# A three-helix minibinder against a heme NO-binding domain

A histidine on the target's first helix marked the middle of the site, with a cluster of acidic side chains on one side and a hydrophobic pocket on the other. The target was a heme NO-binding domain-containing protein from Haliscomenobacter sp., and the binder had 63 residues. All structures and binding outcomes described here came from computation, with no laboratory test behind them.

Target sequence: MKGIIFTHFFEMVETEFGDETVEILIDSTETSTKGVYTSAGNYPPQDIFNLVTSLSQISQLPQAALYRHFGKYLFAGLYSNYSIFPPKALKNSFSFLDSLNDYIHSDVYKLYPDAELPHFSTQYRDEQKMVLVYQSNRRMSDLAFGLIEGCLAHFGEKASIEVEFLKEDGSEVLFTIKLNSGEN

Starting binder: MDENMTPVEKYVARNKERFAALSPEEKAERRRRIAEIRERIRLGREERDSLSGPEKRAAYAAW

This is the structural model for those sequences.
């Protein structure tokens, strides 16, 4: 897992939970680095799982809620670097989500041919509905849910998001996104 | 202000009360450690912002 995930995570905890919580996490969580990460570095995915488990215990918030919150935060960080996306992907949430898999795979495998990457495949899309399948051995579908929520919020779009586990272990998850009729 | 606080906001409020109840010596040590942590977070953000476009794309994709 790239260190940029961890630098965003600690930045989120500092901003949303406070500096004191960052200290508690570093002291109470078994990690490969004891809380020292560089964005370009590579680290075991177990480090993020341990950090979120500790944050859940300290804050008494469910892990699923923390992963969703982090996904929203991570989207804001990702989108602040919009120069890394083609203009057509920045038109609306469905265009952005539809382009994710091409972005993830085209450049990353050139740099990191052995990388374990999340897969997003569009099963269906029209103007009001999108069906997206998430696949990953890291089983971070709650983070993916939060990224979708962050994406929708960024484009000012309101939607319902339905989740179906295609595999019980969470390695394959179907998201159905339906744009609201504008009742808000 | 409205008491319709999110669960995160409720946690943050409880944690601030716990910090306020620390002894002066305990507060001073916590502030020193927090200053070190804030500097590490700041340096990590600067390092992230220095990545090239391809490096950033690859880094964000590996979650």
């Amino acid at each position: 897992m790239k260190g940029i995930i961890f630098t965003h995570f600690f930045e989120m905890v500092e901003t949303e939970f406070g500096d004191e919580t960052v200290e508690i996490l570093i002291d109470s969580t078994e990690t490969s680095t004891k809380g020292v990460y560089t964005s370009a570095g590579n680290y075991p995915p177990q480090d993020i799982f341990n950090l979120v488990t500790s944050l859940s215990q300290i804050s008494q918030l469910p892990q699923a809620a923390l992963y969703r919150h982090f996904g929203k935060y991570l989207f804001a960080g990702l989108y602040s670097n919009y120069s890394i996306f083609p203009p057509k992907a920045l038109k609306n949430s469905f265009s952005f989500l539809d382009s994710l898999n091409d972005y993830i795979h085209s450049d990353v495998y050139k740099l990191y041919p052995d990388a374990e990457l999340p897969h997003f495949s569009t099963q269906y899309r029209d103007e009001q509905k999108m069906v997206l399948v998430y696949q990953s051995n890291r089983r971070m579908s709650d983070l993916a849910f939060g990224l979708i929520e962050g994406c929708l919020a960024h484009f000012g779009e309101k939607a319902s998001i339905e989740v179906e586990f295609l595999k019980e272990d969470g390695s394959e998850v179907l998201f159905t996104i339906k744009l609201n009729s504008g009742e808000n | 202000m409205d008491e319709n606080m999110t669960p995160v906001e409720k946690y943050v409020a409880r944690n601030k009360e716990r910090f306020a109840a620390l002894s002066p010596e305990e507060k001073a040590e916590r502030r020193r450690r927090i200053a070190e942590i804030r500097e590490r977070i700041r340096l990590g953000r600067e390092e992230r912002d220095s990545l090239s476009g391809p490096e950033k794309r690859a880094a964000y994709a590996a979650w």

The binder's helix 1 lay against target F17 and T21. Helix 2 ran past the target's acidic residues toward the histidine, H8. Helix 3 placed Y60 beside H8, and the binder's last residue, W63, entered the pocket. Each design was compared with the reference, meaning the best design up to that point. Mutations always refer to the binder.

## Helix 2 and the middle of helix 3

Set against the starting binder, I37A/A58E was predicted to bind far better. On helix 2, I37 had rested on target V22, E23 and I26, and alanine kept V22 and E23. On helix 3, A58 had touched target V108 and Y112, while glutamate touched only Y112. Binder R45 also gained a salt bridge to target E14, and binder R48 a hydrogen bond to target T7. A smaller residue 37 may have let helix 2 settle, and an acid may have suited the neighborhood of target K2, but neither mutation was tested alone. This design became the reference.

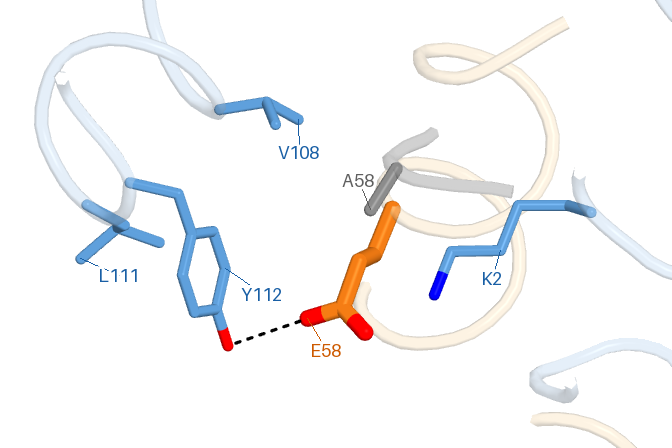
A58E near target K2, V108 and Y112, with the old side chain gray, the new one orange and target residues blue. These views use one predicted model apiece and draw its polar contacts as dashes; the description keeps to bonds found in a majority of the models.

Computed against the reference, R30M/R48D/K56T was strongly negative for binding. The model found no reliable placement for the binder. On helix 2, R30 had formed salt bridges with target E20 and E23, and R48 had bonded to target T7, H8 and E11. On helix 3, K56 had hydrogen-bonded to target N81. Removing positive charge from a binder facing an acidic surface probably hurt, especially with aspartate introduced near E11.

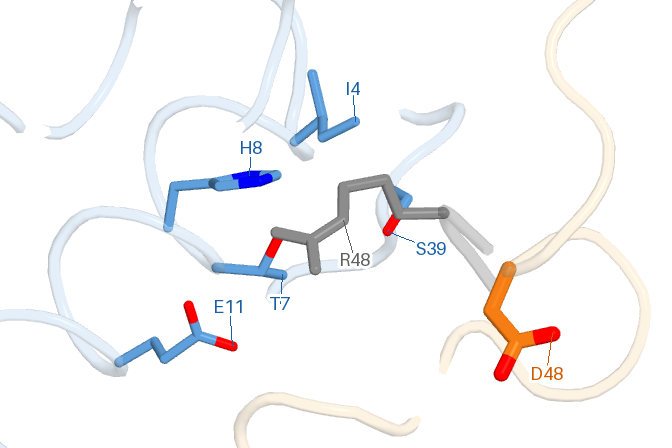
R48D with target T7, H8 and E11.

The R33N/R40L/A61I variant was predicted to lose affinity. On helix 2, N33 touched target E23 as arginine had, but L40 only grazed target K34 and V36, on which R40 had rested. On helix 3, I61 added target Y103 to its contacts with I104 and V108, yet lost the backbone hydrogen bond to H105. The branched side chain may have crowded that backbone.

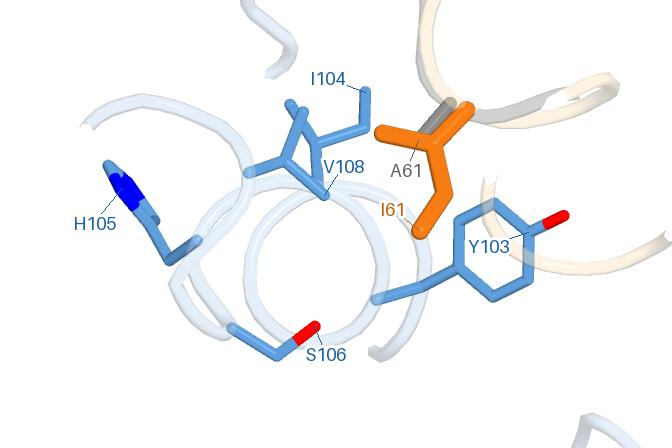
A61I among target Y103, I104, H105 and V108.

A37K/E47R/R48D, all on helix 2, produced much looser modelled binding. K37 kept target V22 and E23 and bonded to the backbone of D19. However, R47 lost the hydrogen bonds that glutamate had made to target S39, and D48 left target T7, H8 and E11 for Y82 as the whole binder shifted. The original pair of charges at 47 and 48 seemed to help hold helix 2 in register.

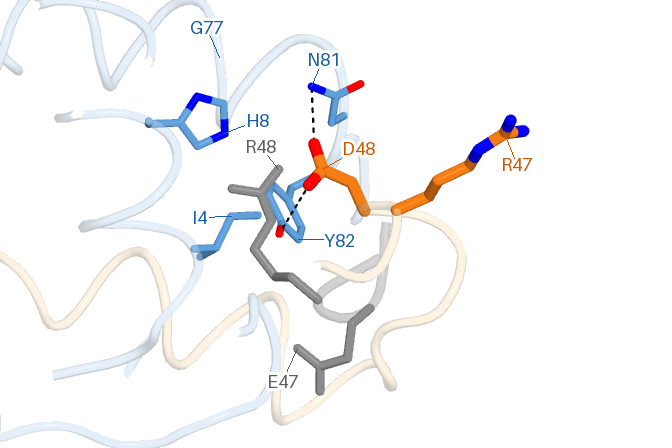
R48D and E47R near target H8, N81 and Y82, with the old binder laid onto the new pose.

The predicted effect of A37L/E58K/A62S was strongly negative. L37 regained the contact with target I26 that isoleucine had once made. Near the end of helix 3, S62 added target M1 and a hydrogen bond to the backbone of K2. K58 touched target V108 and Y112 but brought its positive charge close to K2. That repulsion was a plausible cause, although bulk at 37 could also have contributed.

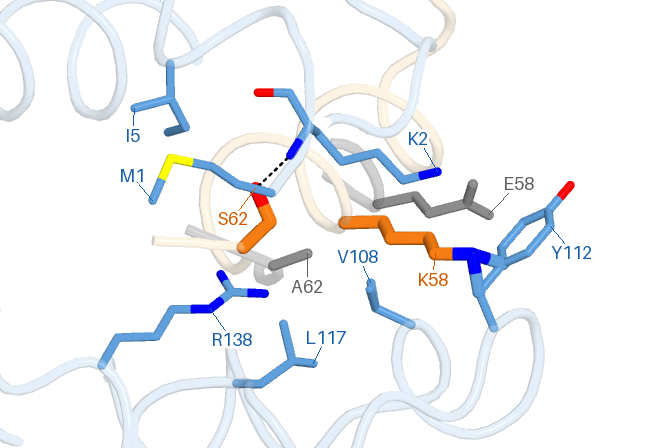
A62S and E58K near target M1, K2, V108 and Y112.

## The C-terminal aromatics and the target's loop beside helix 2

Set against the reference, R38S/W63F was predicted to be about equivalent. On helix 2, serine gave up the salt bridges of R38 to target E14 and D19. In the pocket, phenylalanine kept target I5 and L74 and added L78, but lost F120, L143, L147 and a backbone hydrogen bond to R138. A smaller aromatic ring apparently sufficed, though the contacts did not explain why so many losses cost so little. The reference was retained.

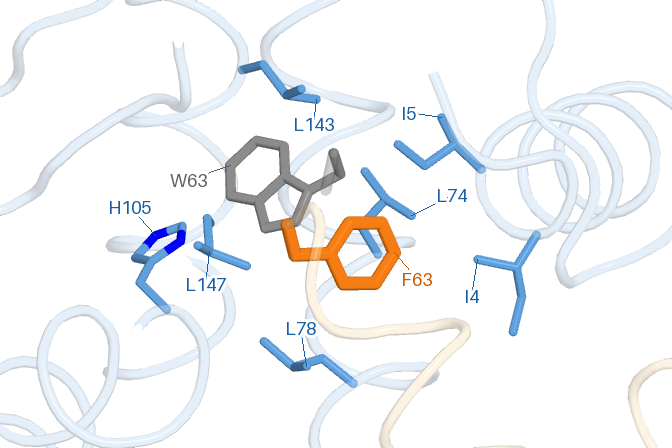
W63F among target I5, L74, L78, L143 and L147.

The computed outcome of R45Q/L51Y/Y60L was essentially flat for binding. Q45, on helix 2, exchanged target E11 and E14 for a hydrogen bond to N81. In the following loop, L51 had only brushed the target, and Y51 found no lasting partner. L60 lost the tyrosine's hydrogen bonds to target H8 and N81 and lay against N81, Y82 and F85. Because the binder moved, the tie probably reflected a different arrangement and said little about tolerance in the original one. These mutations were not kept.

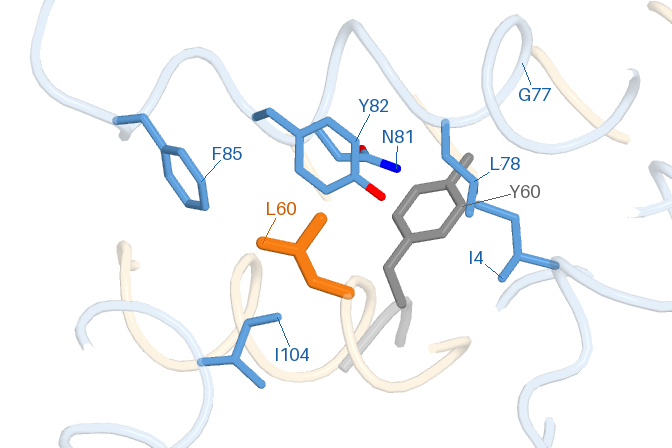
Y60L near target L78, N81, Y82 and F85.

The helix 2 variant R38K/R40F/I41N was predicted to lose affinity. K38 kept a salt bridge to target D19 and traded E14 for E23, while F40 spread over target V36, Y37 and T38. I41 had covered target F10, E14 and V22, whereas asparagine bonded to the backbone of G35 and Y37. The binder shifted, and its V8 and Y11 left target F17. The new polar bonds probably did not repay the lost hydrophobic contact.

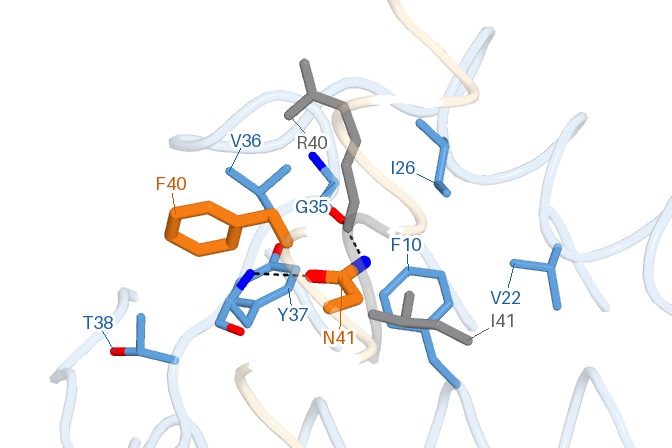
I41N and R40F near target F10, V22, G35, V36 and Y37.

R30V/A62L produced much looser predicted binding. Valine gave up the salt bridges to target E20 and E23 and had no stable contact. Leucine kept target K2 and R138 and reached V108, Y112 and L117, but the backbone bond between binder A61 and target H105 disappeared. Lost charge pairing, crowding at the end of helix 3, or both could have been responsible.

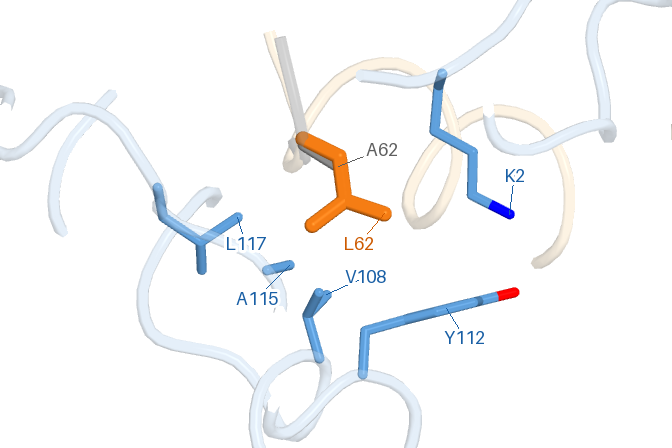
A62L among target K2, V108, Y112 and L117.

The modelled effect of P7L/E47Y/Y60R on binding was strongly negative. On helix 1, leucine scarcely reached target L61, on which proline had sat. Y47 touched target A40 but lost the hydrogen bonds to S39. R60 abandoned target I4, H8, L78 and N81 for Y82, and the binder shifted. A charged side chain likely suited the tyrosine's largely nonpolar site poorly.

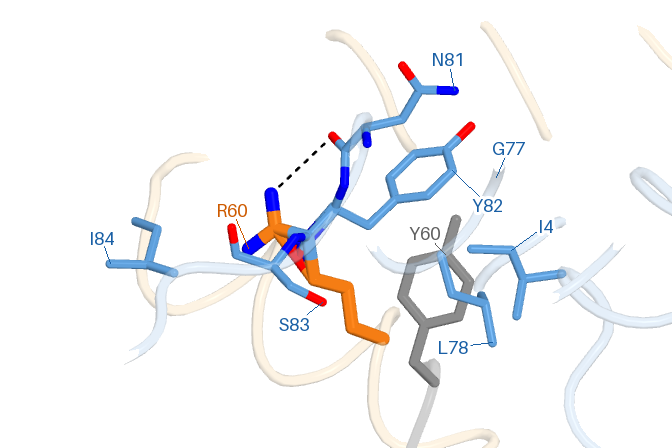
Y60R near target I4, L78, N81 and Y82.

## Positions 44, 59 and 62, and helix 1

Set against the reference, G44Y/A59P was predicted to be far worse. No dependable complex emerged. G44, on helix 2, had lain close to target T7, Y37 and S39, probably leaving little room for a ring. A59 had touched target I4, and proline, which lacks a backbone NH, may have distorted helix 3.

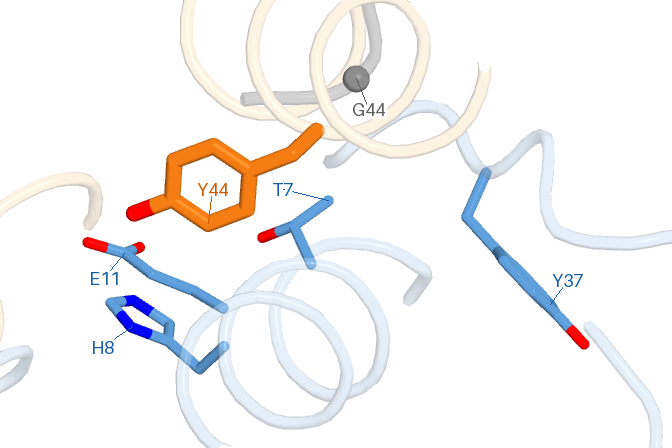
G44Y near target T7, H8, E11 and Y37, with the variant laid onto the earlier design's pose.

Computed against the reference, V8I/A59G/A62S was positive for binding. On helix 1, I8 kept target F17 and also reached H69. G59 only skimmed target I4, which alanine had contacted. S62 again added target M1 and a hydrogen bond to the K2 backbone, while keeping the backbone bond to R138. Binder G44 gained a backbone bond to target S39, and binder E58 met target K2, although bonds to the S39 side chain and to H105 were lost. These small changes may have improved the fit together. Since A62S had also appeared in a much weaker design, it evidently guaranteed nothing alone. This design became the reference.

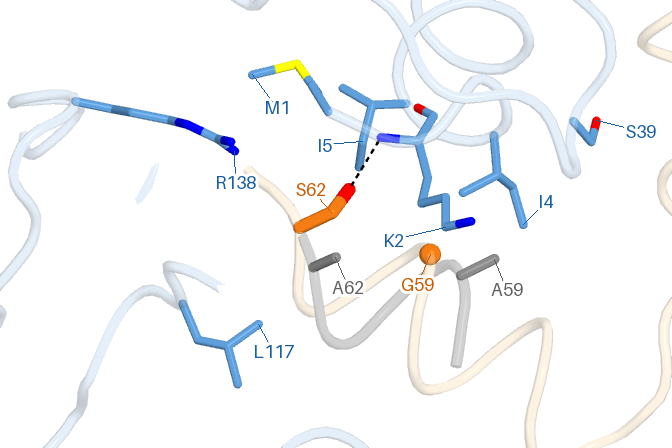
A62S and A59G near target M1, K2, I4 and R138.

The Y11N/R38M/S62T variant was predicted to lose a great deal of affinity. On helix 1, Y11 had covered target F17, T21, I58 and S59 and hydrogen-bonded to T21, whereas asparagine kept only S59. M38 touched target E14, D19 and V22 without forming salt bridges. T62 preserved the serine's contacts and added target Y112. Losing the aromatic ring seemed the likeliest cause, as R38 had been replaced earlier without an overall penalty.

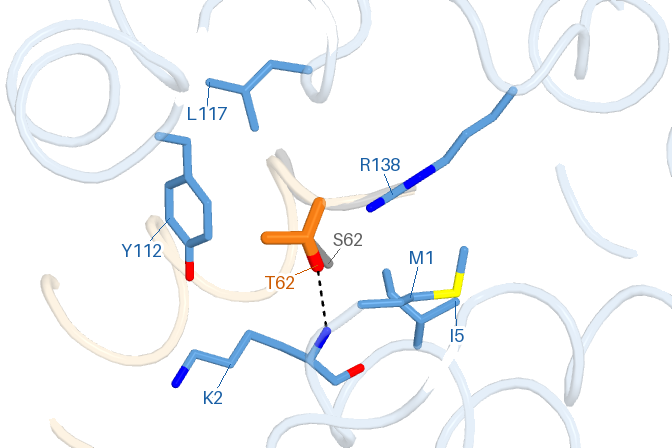
S62T near target M1, K2, Y112 and R138.

## The acidic patch and the flanks of H8

V12I/R38Q produced looser predicted binding. On helix 1, I12 touched target F17 just as valine had, but binder N15 lost its hydrogen bond to target T21. Q38 replaced the salt bridges to target E14 and D19 with a hydrogen bond to D19. Weaker charge pairing may have mattered, but the earlier tie involving R38S left that uncertain.

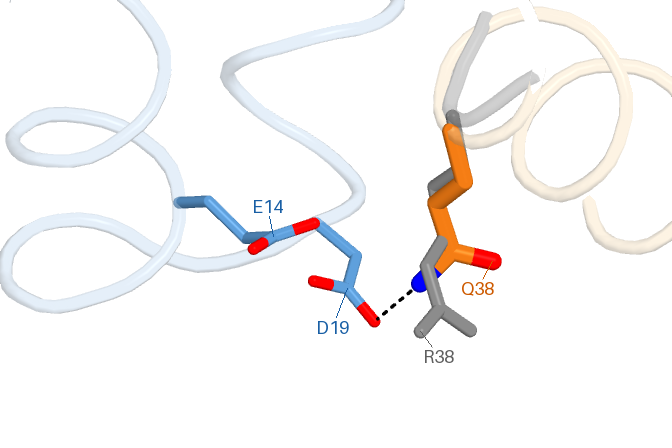
R38Q with target E14 and D19.

The predicted effect of G44L/R45Q, both on helix 2, was strongly negative. The binder could not be placed with confidence. G44 had made a backbone hydrogen bond to target S39, and R45 had lain on target E11 and paired with E14. Adding bulk at a close approach while removing the adjacent charge may have unseated the helix.

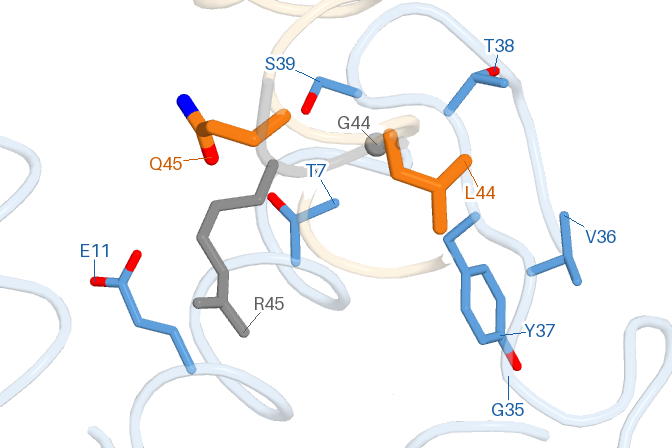
G44L and R45Q near target T7, E11, Y37 and S39, with the variant laid onto the earlier design's pose.

Set against the reference, R14I/E17A/A37T was predicted to be worse. Positions 14 and 17, on helix 1, had little or no target contact before or after. T37 hydrogen-bonded to target E23 but lost V22, and the salt bridges from binder R30 to target E23 and from binder R38 to target E14 disappeared. Even threonine may have been large enough to disturb this stretch of helix 2.

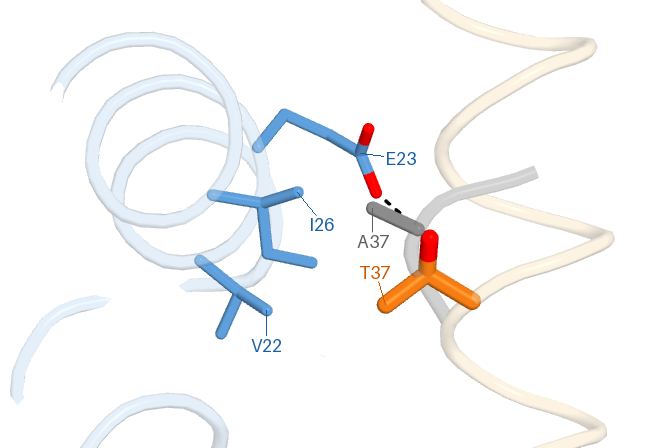
A37T beside target V22, E23 and I26.

The computed outcome of I8V/G44L/E58A was negative for binding. V8 kept target F17 but lost H69. L44 was accommodated this time, touching target T7, Y37 and T38 and keeping the backbone bond to S39, although neighboring helix 2 contacts were lost. In the reference, E58 had a salt bridge to target K2 and a hydrogen bond to Y112. Alanine could make neither, which probably contributed.

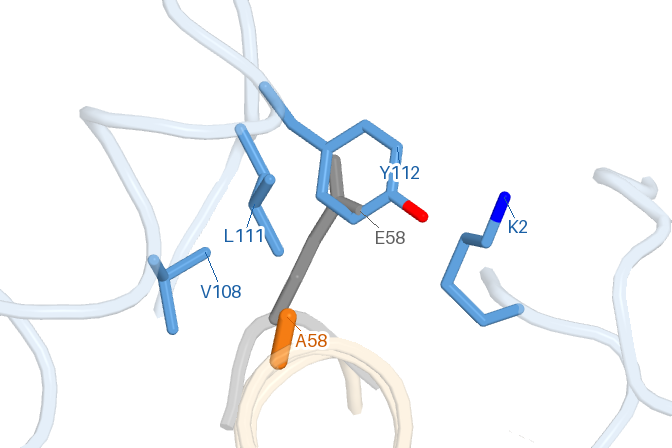
E58A near target K2, V108 and Y112.

The R40I/K56E/Y60W variant was predicted to lose affinity. I40 kept target V36 but lost I26. E56 still hydrogen-bonded to target N81 and added I4. W60 kept target L78 and reached other hydrophobic residues, including F75, F85, F96 and L100, but gave up the tyrosine's hydrogen bonds to H8 and the G77 backbone. The larger ring's burial may not have made up for those bonds.

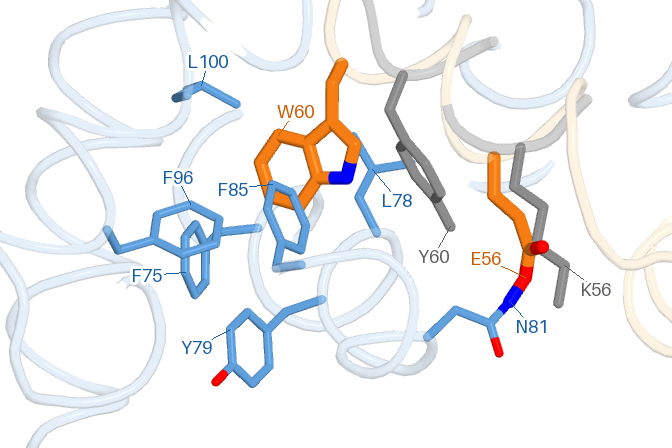
Y60W and K56E near target F75, L78, N81, F85 and F96.

## The assembled interface

The best design overall carried V8I/I37A/A58E/A59G/A62S. It was predicted to bind far better than the starting binder, with a confidently modelled interface.

Final binder: MDENMTPIEKYVARNKERFAALSPEEKAERRRRIAEARERIRLGREERDSLSGPEKREGYASW

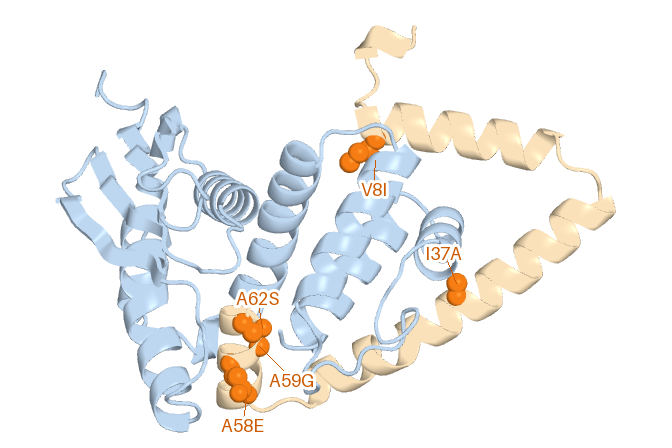
The final complex, with the target pale blue, the binder pale orange and side chains that differ from the start shown as orange spheres.

Because every design combined mutations, the preferences at single positions remained inferences. On helix 1, the predictions favored tyrosine at 11 and isoleucine at 8 against the patch around target F17. On helix 2, they favored arginines at 30 and 48 facing target E23 and E11, glutamate at 47 beside target S39, and hydrophobic I41 over target F10 and V22. Arginines at 38, 40 and 45 also stayed, with less clear evidence that each was needed.

At the C-terminal end, the predictions favored glutamate at 58 near target K2, tyrosine at 60 bonded to target H8, and an aromatic residue at 63 in the pocket. They favored small side chains where the chains came close: alanine at 37 and 61, glycine at 44 and 59, and serine at 62. The changes to avoid were added bulk at those close approaches, proline at 59, an acid at 48, a positive charge at 58 or 60, and loss of the ring at 11.